Researcher: The target is a KfrA N-terminal DNA-binding domain-containing protein from Methylobacteriaceae.

Target sequence: MSFDFPKPIREAKVDLSGLTEAQILIRRGVISLGERAFGPRWQSFFATALSEVAGRRITQAQVSQWISGSRPVPDALFEPTRRLAIRAAEDLERRAAEIRMEWAPAAPEEDKADLATLA

Starting binder: MWYVRLIAIQKNENYDVYEYIWEFKTKEDAELFIEKFKELARKNGFEASEDKDDEGILMFFFDAISGENINLDVGGVIAPFYDGYAIIIEQ

The two are predicted to dock like this:
Amino acid sequence: MSFDFPKPIREAKVDLSGLTEAQILIRRGVISLGERAFGPRWQSFFATALSEVAGRRITQAQVSQWISGSRPVPDALFEPTRRLAIRAAEDLERRAAEIRMEWAPAAPEEDKADLATLA
Amino acid sequence: MWYVRLIAIQKNENYDVYEYIWEFKTKEDAELFIEKFKELARKNGFEASEDKDDEGILMFFFDAISGENINLDVGGVIAPFYDGYAIIIEQ
């Protein structure tokens, strides 16, 4: 049975102009970093990773409130977010290297690689 | 009165944010709305989850699995969005 959704009594674009330029930039930066480092469902992973870097508990709800503009990203988290970004970049580089090694073409030898030299 | 407040984030250059509010006479009707919204959202490619904020308020999260905007037909007026949350408010 289908459900007849009522119309909302209000619909409005949220005005983000109350955020400072720095707050607007970090909001966009958090979104971009989260998606690039953790994929489309990044918010809970980002909260966990940021908690570790910042040394305090950060929740998915807080992250959602930051990117919705309900609350600004706290100034105290700017540097921990930068550190998280560098850590995430390093992890991506490491994972890329591991994938390349695992799938690299085999050496041209026919699987009898130096049986005479193995002791 | 009871309200459902949806905050929806659109994937575009500015990550525009939209607010939608529905009004209900009872908490049960607001909760029914949320359950039906979850069903519609999951059918159209959202994951729906919930958690409490730091003040203990239950938040209902909606995240498009594709990471792209999805158009939901909810009263005909919700802009396409890829991320959002809803809360139930008593007034």
């Amino acid at each position: 049975m289908s459900f007849d959704f009522p119309k909302p009594i209000r619909e409005a674009k949220v005005d983000l102009s109350g955020l400072t330029e720095a707050q607007i930039l970090i909001r966009r930066g958090v979104i971009s970093l989260g998606e690039r480092a953790f994929g489309p469902r990044w918010q809970s992973f980002f909260a966990t990773a940021l908690s570790e870097v910042a040394g305090r508990r950060i929740t998915q709800a807080q992250v959602s409130q930051w990117i919705s503009g309900s609350r600004p990203v706290p100034d105290a988290l700017f540097e921990p977010t930068r550190r998280l970004a560098i850590r995430a970049a390093e992890d991506l580089e490491r994972r890329a290297a591991e994938i390349r090694m695992e799938w690299a073409p085999a050496a041209p030898e026919e699987d009898k690689a130096d049986l005479a030299t193995l002791a | 009165m009871w309200y459902v407040r949806l905050i929806a984030i659109q994937k575009n250059e500015n990550y525009d944010v939209y607010e939608y509010i529905w009004e209900f006479k009872t908490k049960e009707d607001a909760e029914l709305f949320i359950e039906k919204f979850k069903e519609l959202a999951r059918k159209n490619g959202f994951e729906a989850s919930e958690d409490k904020d730091d003040e203990g308020i239950l938040m209902f999260f909606f995240d498009a699995i594709s990471g792209e905007n999805i158009n939901l037909d909810v009263g005909g007026v919700i802009a396409p969005f890829y991320d959002g949350y809803a809360i139930i408010i008593e007034q």

Modeller: All structures and binding verdicts here are computed rather than measured.

Researcher: Does the binder mutant V17→Y, D53→M, D63→S, I65→V represent an improvement?

Modeller: No, a large predicted regression. Binder Y17, in strand 2, keeps valine's backbone pairing with target V14 and adds contacts with target R27 and I67, but the binder's salt bridges to target R71 disappear. No single replacement can be blamed.

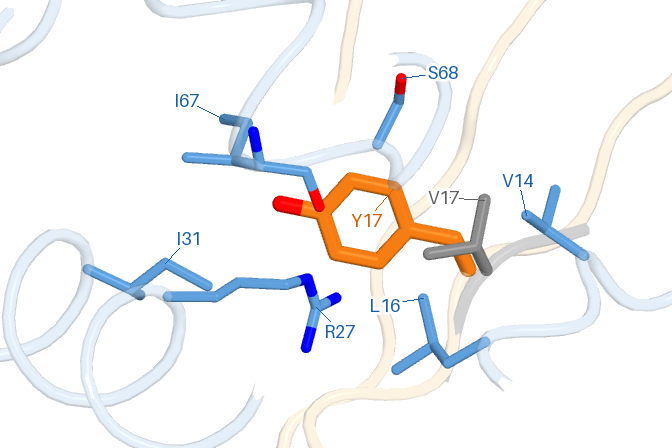
V17→Y near target V14, R27, I67 and S68, with the old side chain gray, the new orange and target residues blue. These views use one predicted model apiece and draw its polar contacts as dashes; the text counts only contacts that most of the models share.

Researcher: Would you expect Y15→S with D83→K to help engagement?

Modeller: No, predicted engagement seems unaffected. Binder loop residue 15 keeps its backbone hydrogen bond to target R27 but leaves I31. In strand 6, K83 trades a hydrogen bond to target Q43 for one to P40's backbone, and rests against W42 and Q43.

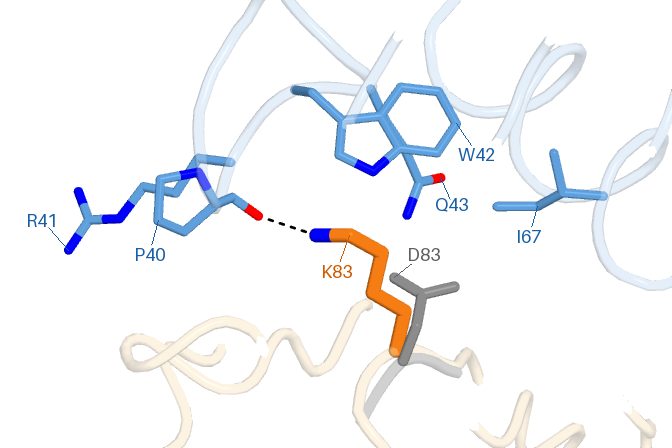
D83→K with target P40, W42 and Q43.

Researcher: Does the mutant I9→S, Y15→V, E47→D, G75→Y retain, exceed or fall short of the incumbent's binding?

Modeller: It is predicted to fall short. Binder Y75 gains contacts around target P8, but small, polar S9 gives up strand 1's packing against target I67 and S68, a plausible cost. Binder D47 also loses the salt bridge to target R41.

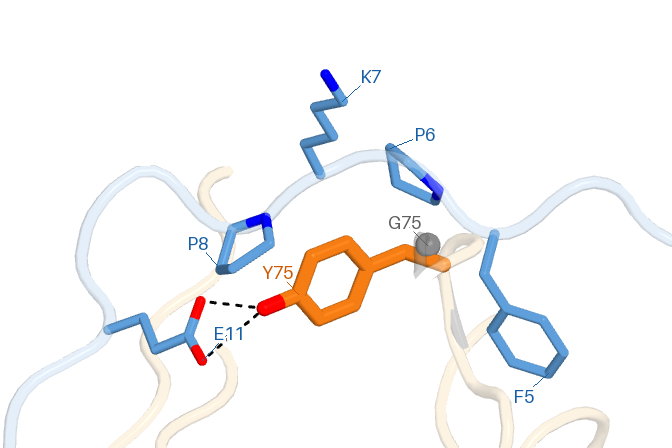
G75→Y with target F5, K7, P8 and E11.

Researcher: Does D16→A with M59→N confer improved recognition?

Modeller: No, modelled recognition worsens. Alanine cannot keep the binder loop's salt bridge to target K13, and the shorter, polar N59 in strand 4 loses target A61. Either could matter.

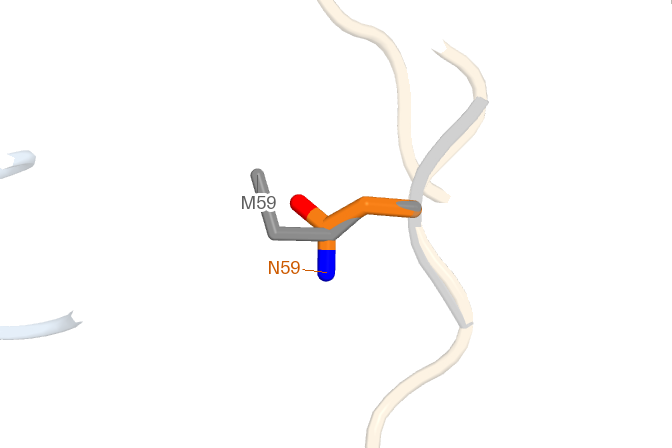
M59→N, with the old binder laid onto the new pose and no target residue close enough to draw.

Researcher: Is Y3→L with D53→H an improvement?

Modeller: No, a predicted regression. In strand 1, binder L3 loses the tyrosine's contact with target I9. Binder H53 now lies against target Q60 and A61, but the neighbouring binder D54 and E55 lose their salt bridges to target R71.

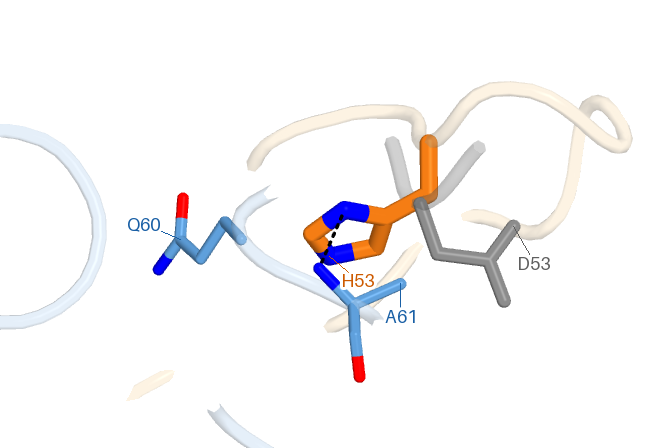
D53→H with target Q60 and A61, the old binder laid onto the new pose.

Researcher: Should E13→P with D83→Y help the binder engage?

Modeller: Yes, it is predicted to help, and this mutant becomes the incumbent. Binder loop residue P13 gains a backbone hydrogen bond to target R28. Where aspartate only bonded to target Q43, Y83 lays its ring against Q43, S64 and I67 and hydrogen-bonds to Q60 and S64. Tyrosine seems suited to this partly polar patch, though proline may share the credit.

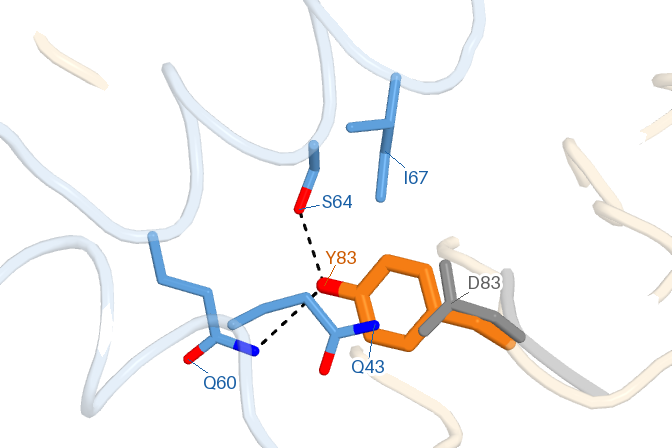
D83→Y with target Q43, Q60, S64 and I67.

Researcher: How does E47→D with E55→T compare with the incumbent?

Modeller: It retains the predicted binding. The shorter D47 in binder strand 3 scarcely reaches target R41, so that salt bridge looks dispensable. Binder loop residue 55 was already only grazing target R71.

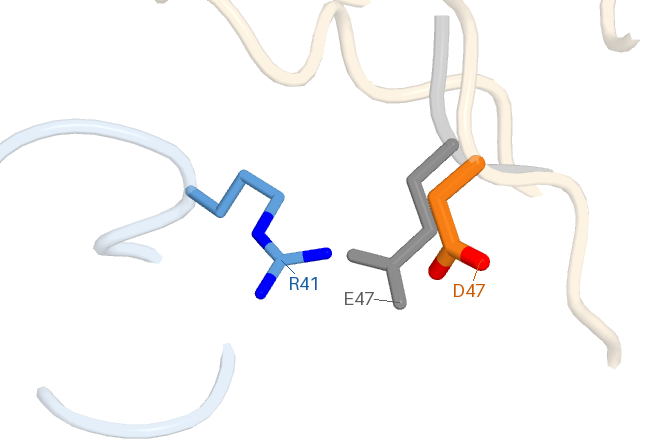
E47→D with target R41.

Researcher: Does V17→E with F33→Y improve recognition?

Modeller: No, predicted recognition worsens sharply. Binder E17 gains a salt bridge to target R27, and Y33 in helix 1 still covers target F5 and P6, so these contacts don't explain it. Putting a charge against target V14, where valine sat, may be costly.

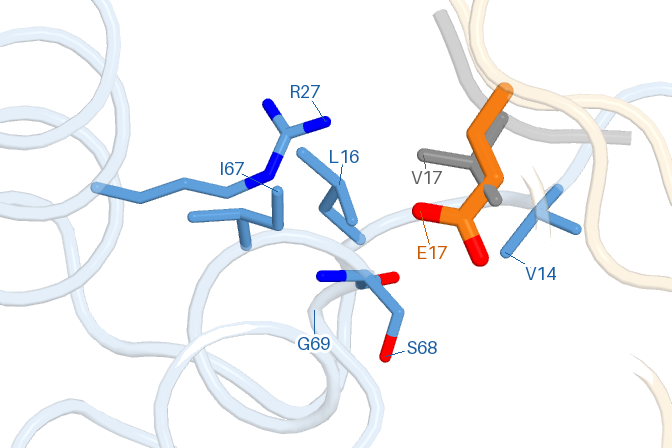
V17→E with target V14, R27 and S68.

Researcher: Does E47→V with I65→A represent an improvement?

Modeller: No, modelled binding is neither better nor worse. Binder V47 still touches target R41 without the salt bridge, and binder loop residue 65 remains peripheral, near target P40.

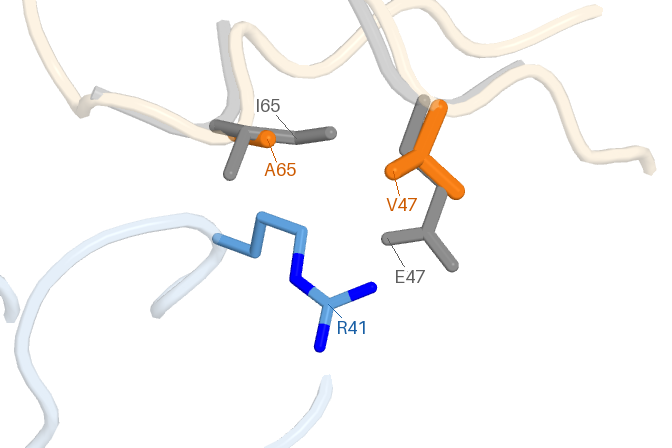
E47→V and I65→A with target R41.

Researcher: Would you expect D16→L, E47→K, D53→N and D54→S to help?

Modeller: No, they are predicted to hinder engagement greatly. The binder sheds four acidic side chains, losing salt bridges to target K13 and R41. Binder K47 also puts a positive charge beside R41. Repulsion is a plausible contributor, since merely losing that bridge is tolerated.

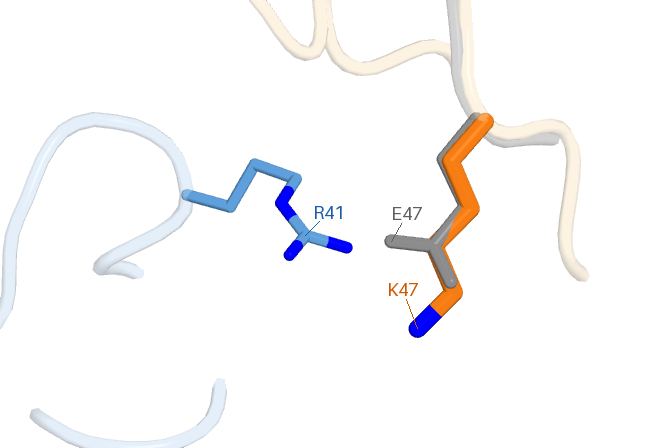
E47→K with target R41.

Researcher: Does Y18→W with Y85→N retain the incumbent's binding?

Modeller: Yes, in the prediction. The larger W18 in binder strand 2 spreads from target K13 to E11 and A12. Binder N85 replaces the tyrosine's packing and its hydrogen bonds to target S68 and S70 with a bond to S64. Gains and losses may cancel.

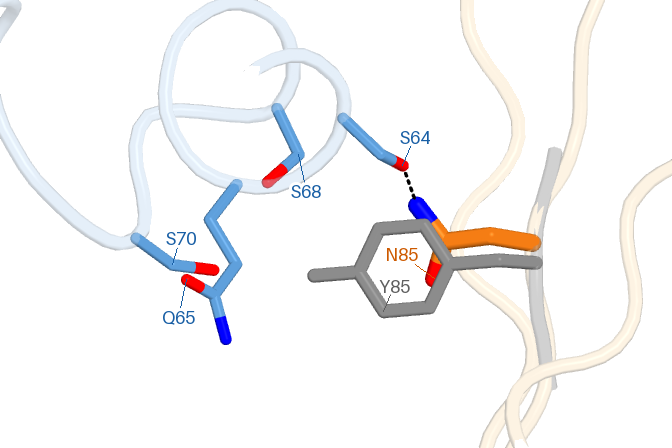
Y85→N with target S64, S68 and S70.

Researcher: Does E47→N with Y83→Q improve recognition?

Modeller: No, computed recognition is unaffected. Binder N47 still touches target R41. Binder Q83 gives up the ring's contacts but hydrogen-bonds to target E35 and Q43, so this position apparently doesn't require an aromatic residue.

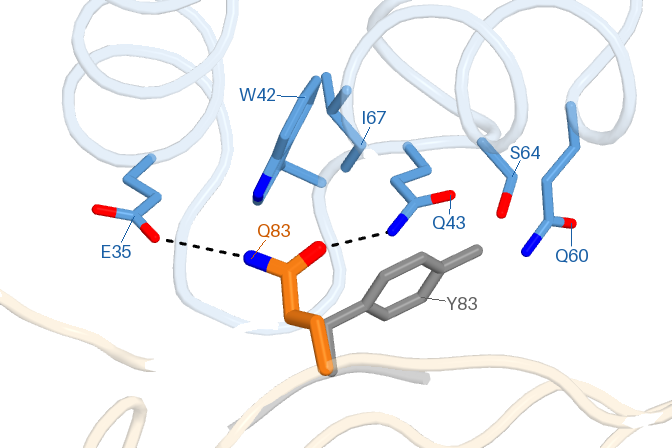
Y83→Q with target E35, Q43, Q60 and S64.

Researcher: Is the mutant W22→R, F33→K, I65→V, Y85→K an improvement?

Modeller: No, a large predicted regression, with no reliable bound arrangement to inspect. Binder W22 and F33 had covered target F5, P6 and P8, and binder Y85 met target S64 and S68. Replacing these rings with positive charges probably removes important packing, though their effects can't be separated.

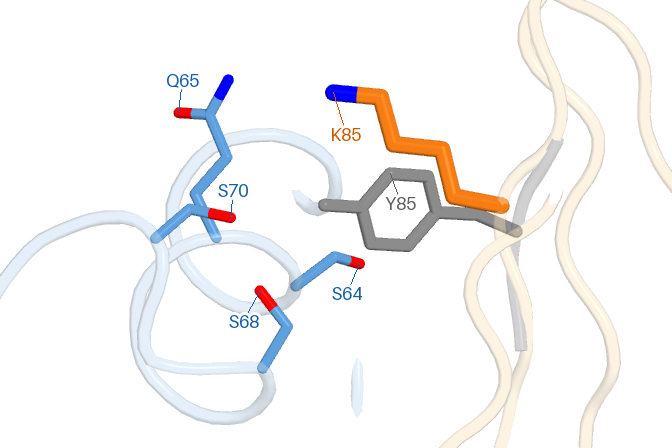
Y85→K laid onto the incumbent's pose, with target S64, S68 and S70.

Researcher: Should K52→E with D63→S help engagement?

Modeller: Yes, it is predicted to help, giving a new incumbent. The contacts don't show why: binder E52 in strand 3 loses lysine's faint contact with target A61, and S63 in strand 4 only brushes target R41, which aspartate lay against. D63→S also appears in the first, much poorer mutant, so it guarantees nothing.

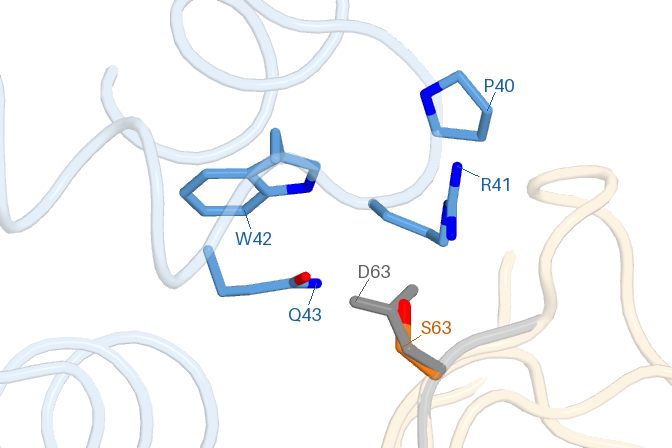
D63→S with target P40, R41 and Q43.

Researcher: Does E19→Y with V77→Y exceed the incumbent?

Modeller: No, it only retains the predicted binding. Binder Y19 swaps a salt bridge to target R10 for packing, while strand 2 keeps its backbone pairing with target A12. Binder Y77 extends from target P8 to P6 and K7 without evident benefit.

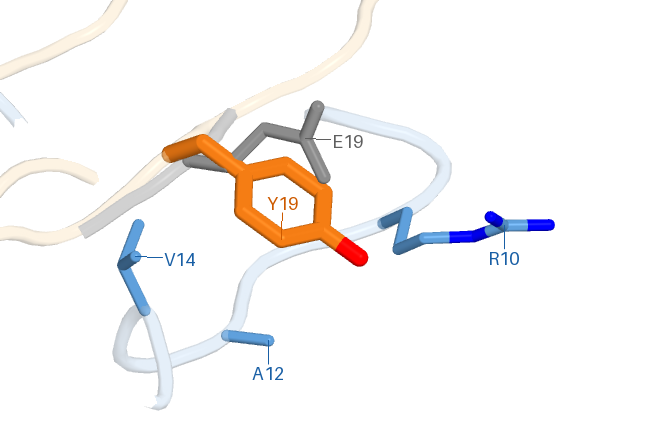
E19→Y with target R10 and A12.

Researcher: Does W22→Y with R42→K improve recognition?

Modeller: No, modelled recognition is unaffected. Binder Y22 loses tryptophan's hydrogen bond to target P6's backbone but still covers P6 and P8, suggesting that ring packing matters more. Binder residue 42, in helix 1, stays clear of the target.

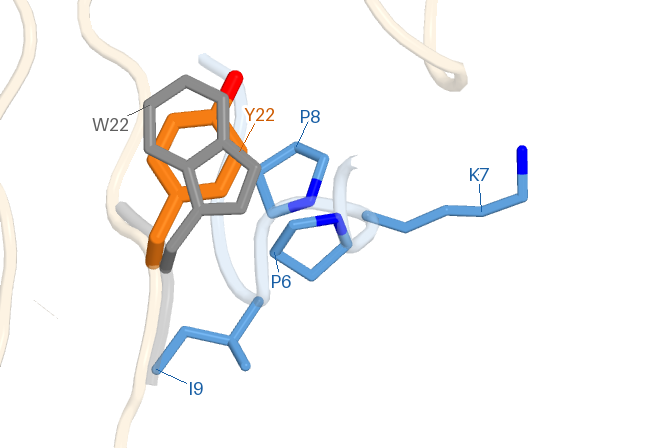
W22→Y with target P6, K7 and P8.

Researcher: Does the mutant I7→L, A48→P, N71→T, A79→L represent an improvement?

Modeller: Yes, a predicted improvement, and it becomes the incumbent. Binder L7 in strand 1 settles against target S68, which isoleucine only skimmed. Elsewhere, binder W22 gains target K7 and binder Y85 gains target Q65. The other replacements make no lasting target contact but might act through the binder's fold, so the credit stays unassigned.

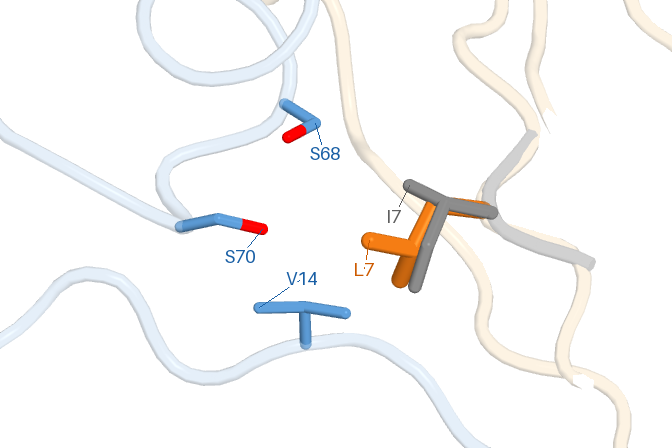
I7→L with target V14, S68 and S70.

Researcher: Would you expect F61→L with I78→N to help?

Modeller: No, predicted engagement seems unaffected. The smaller L61 in binder strand 4 keeps target Q60 but loses A61, which binder D51 picks up, perhaps compensating. Binder residue 78 stays at the fringe, near target E11.

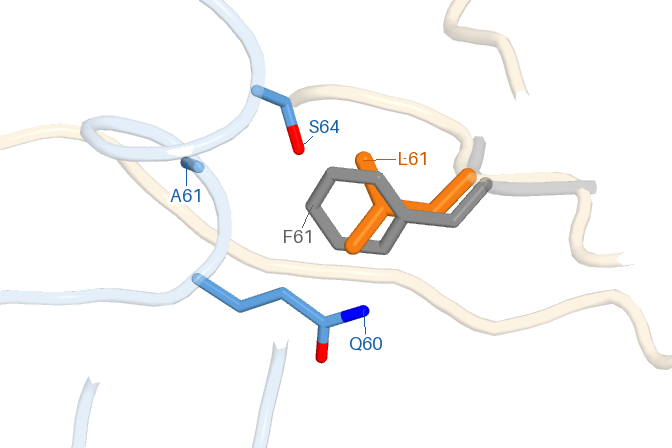
F61→L with target Q60 and A61.

Researcher: Does D16→G with M59→Y retain, exceed or fall short of the incumbent's binding?

Modeller: It is predicted to retain it. Binder G16 loses the salt bridge to target K13, while Y59 keeps target A61 and adds a hydrogen bond to Q65. Either the bridge is expendable or tyrosine offsets its loss.

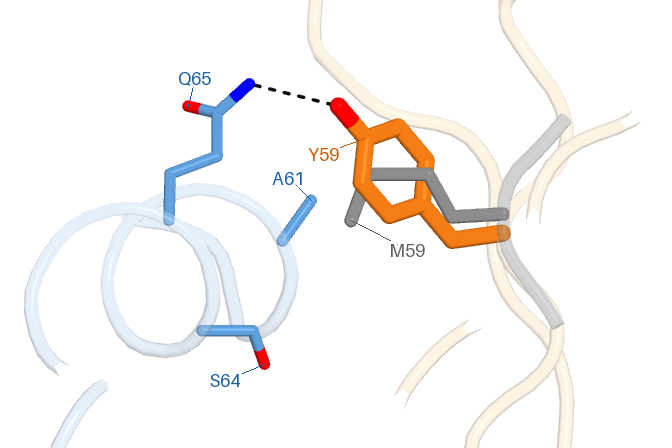
M59→Y with target A61 and Q65.

Researcher: Which design is best overall?

Modeller: The incumbent, carrying I7→L, E13→P, A48→P, K52→E, D63→S, N71→T, A79→L and D83→Y. It is predicted to bind far better than the start, with a confidently modelled interface.

Final binder: MWYVRLLAIQKNPNYDVYEYIWEFKTKEDAELFIEKFKELARKNGFEPSEDEDDEGILMFFFSAISGENITLDVGGVILPFYYGYAIIIEQ

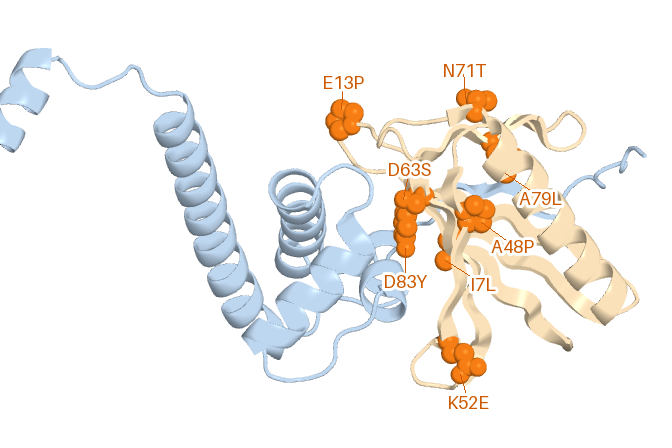
The final complex, target pale blue and binder pale orange, with side chains that differ from the start as orange spheres.

Researcher: What does this target want from a binder?

Modeller: The predictions favor an extended strand, with binder V17, E19 and I21 pairing by their backbones with the target's stretch from I9 to V14. They favor rings at binder 22 and 33 over target F5, P6 and P8, and nonpolar side chains at binder 7, 9 and 17 around target S68. Binder Y3 against target I9 seems worth keeping, as does a long or aromatic residue at binder 59 beside target A61. Binder 83 and 85 suit hydrogen-bonding side chains facing the target's Q43 and S64 region, with tyrosines in the best design.

Individual salt bridges look negotiable, and extra contacts alone promise little. The predictions discourage bulk or charge at binder 17, a positive charge facing target R41, and swapping the interface rings for charged residues, though each warning comes from mutants with several replacements.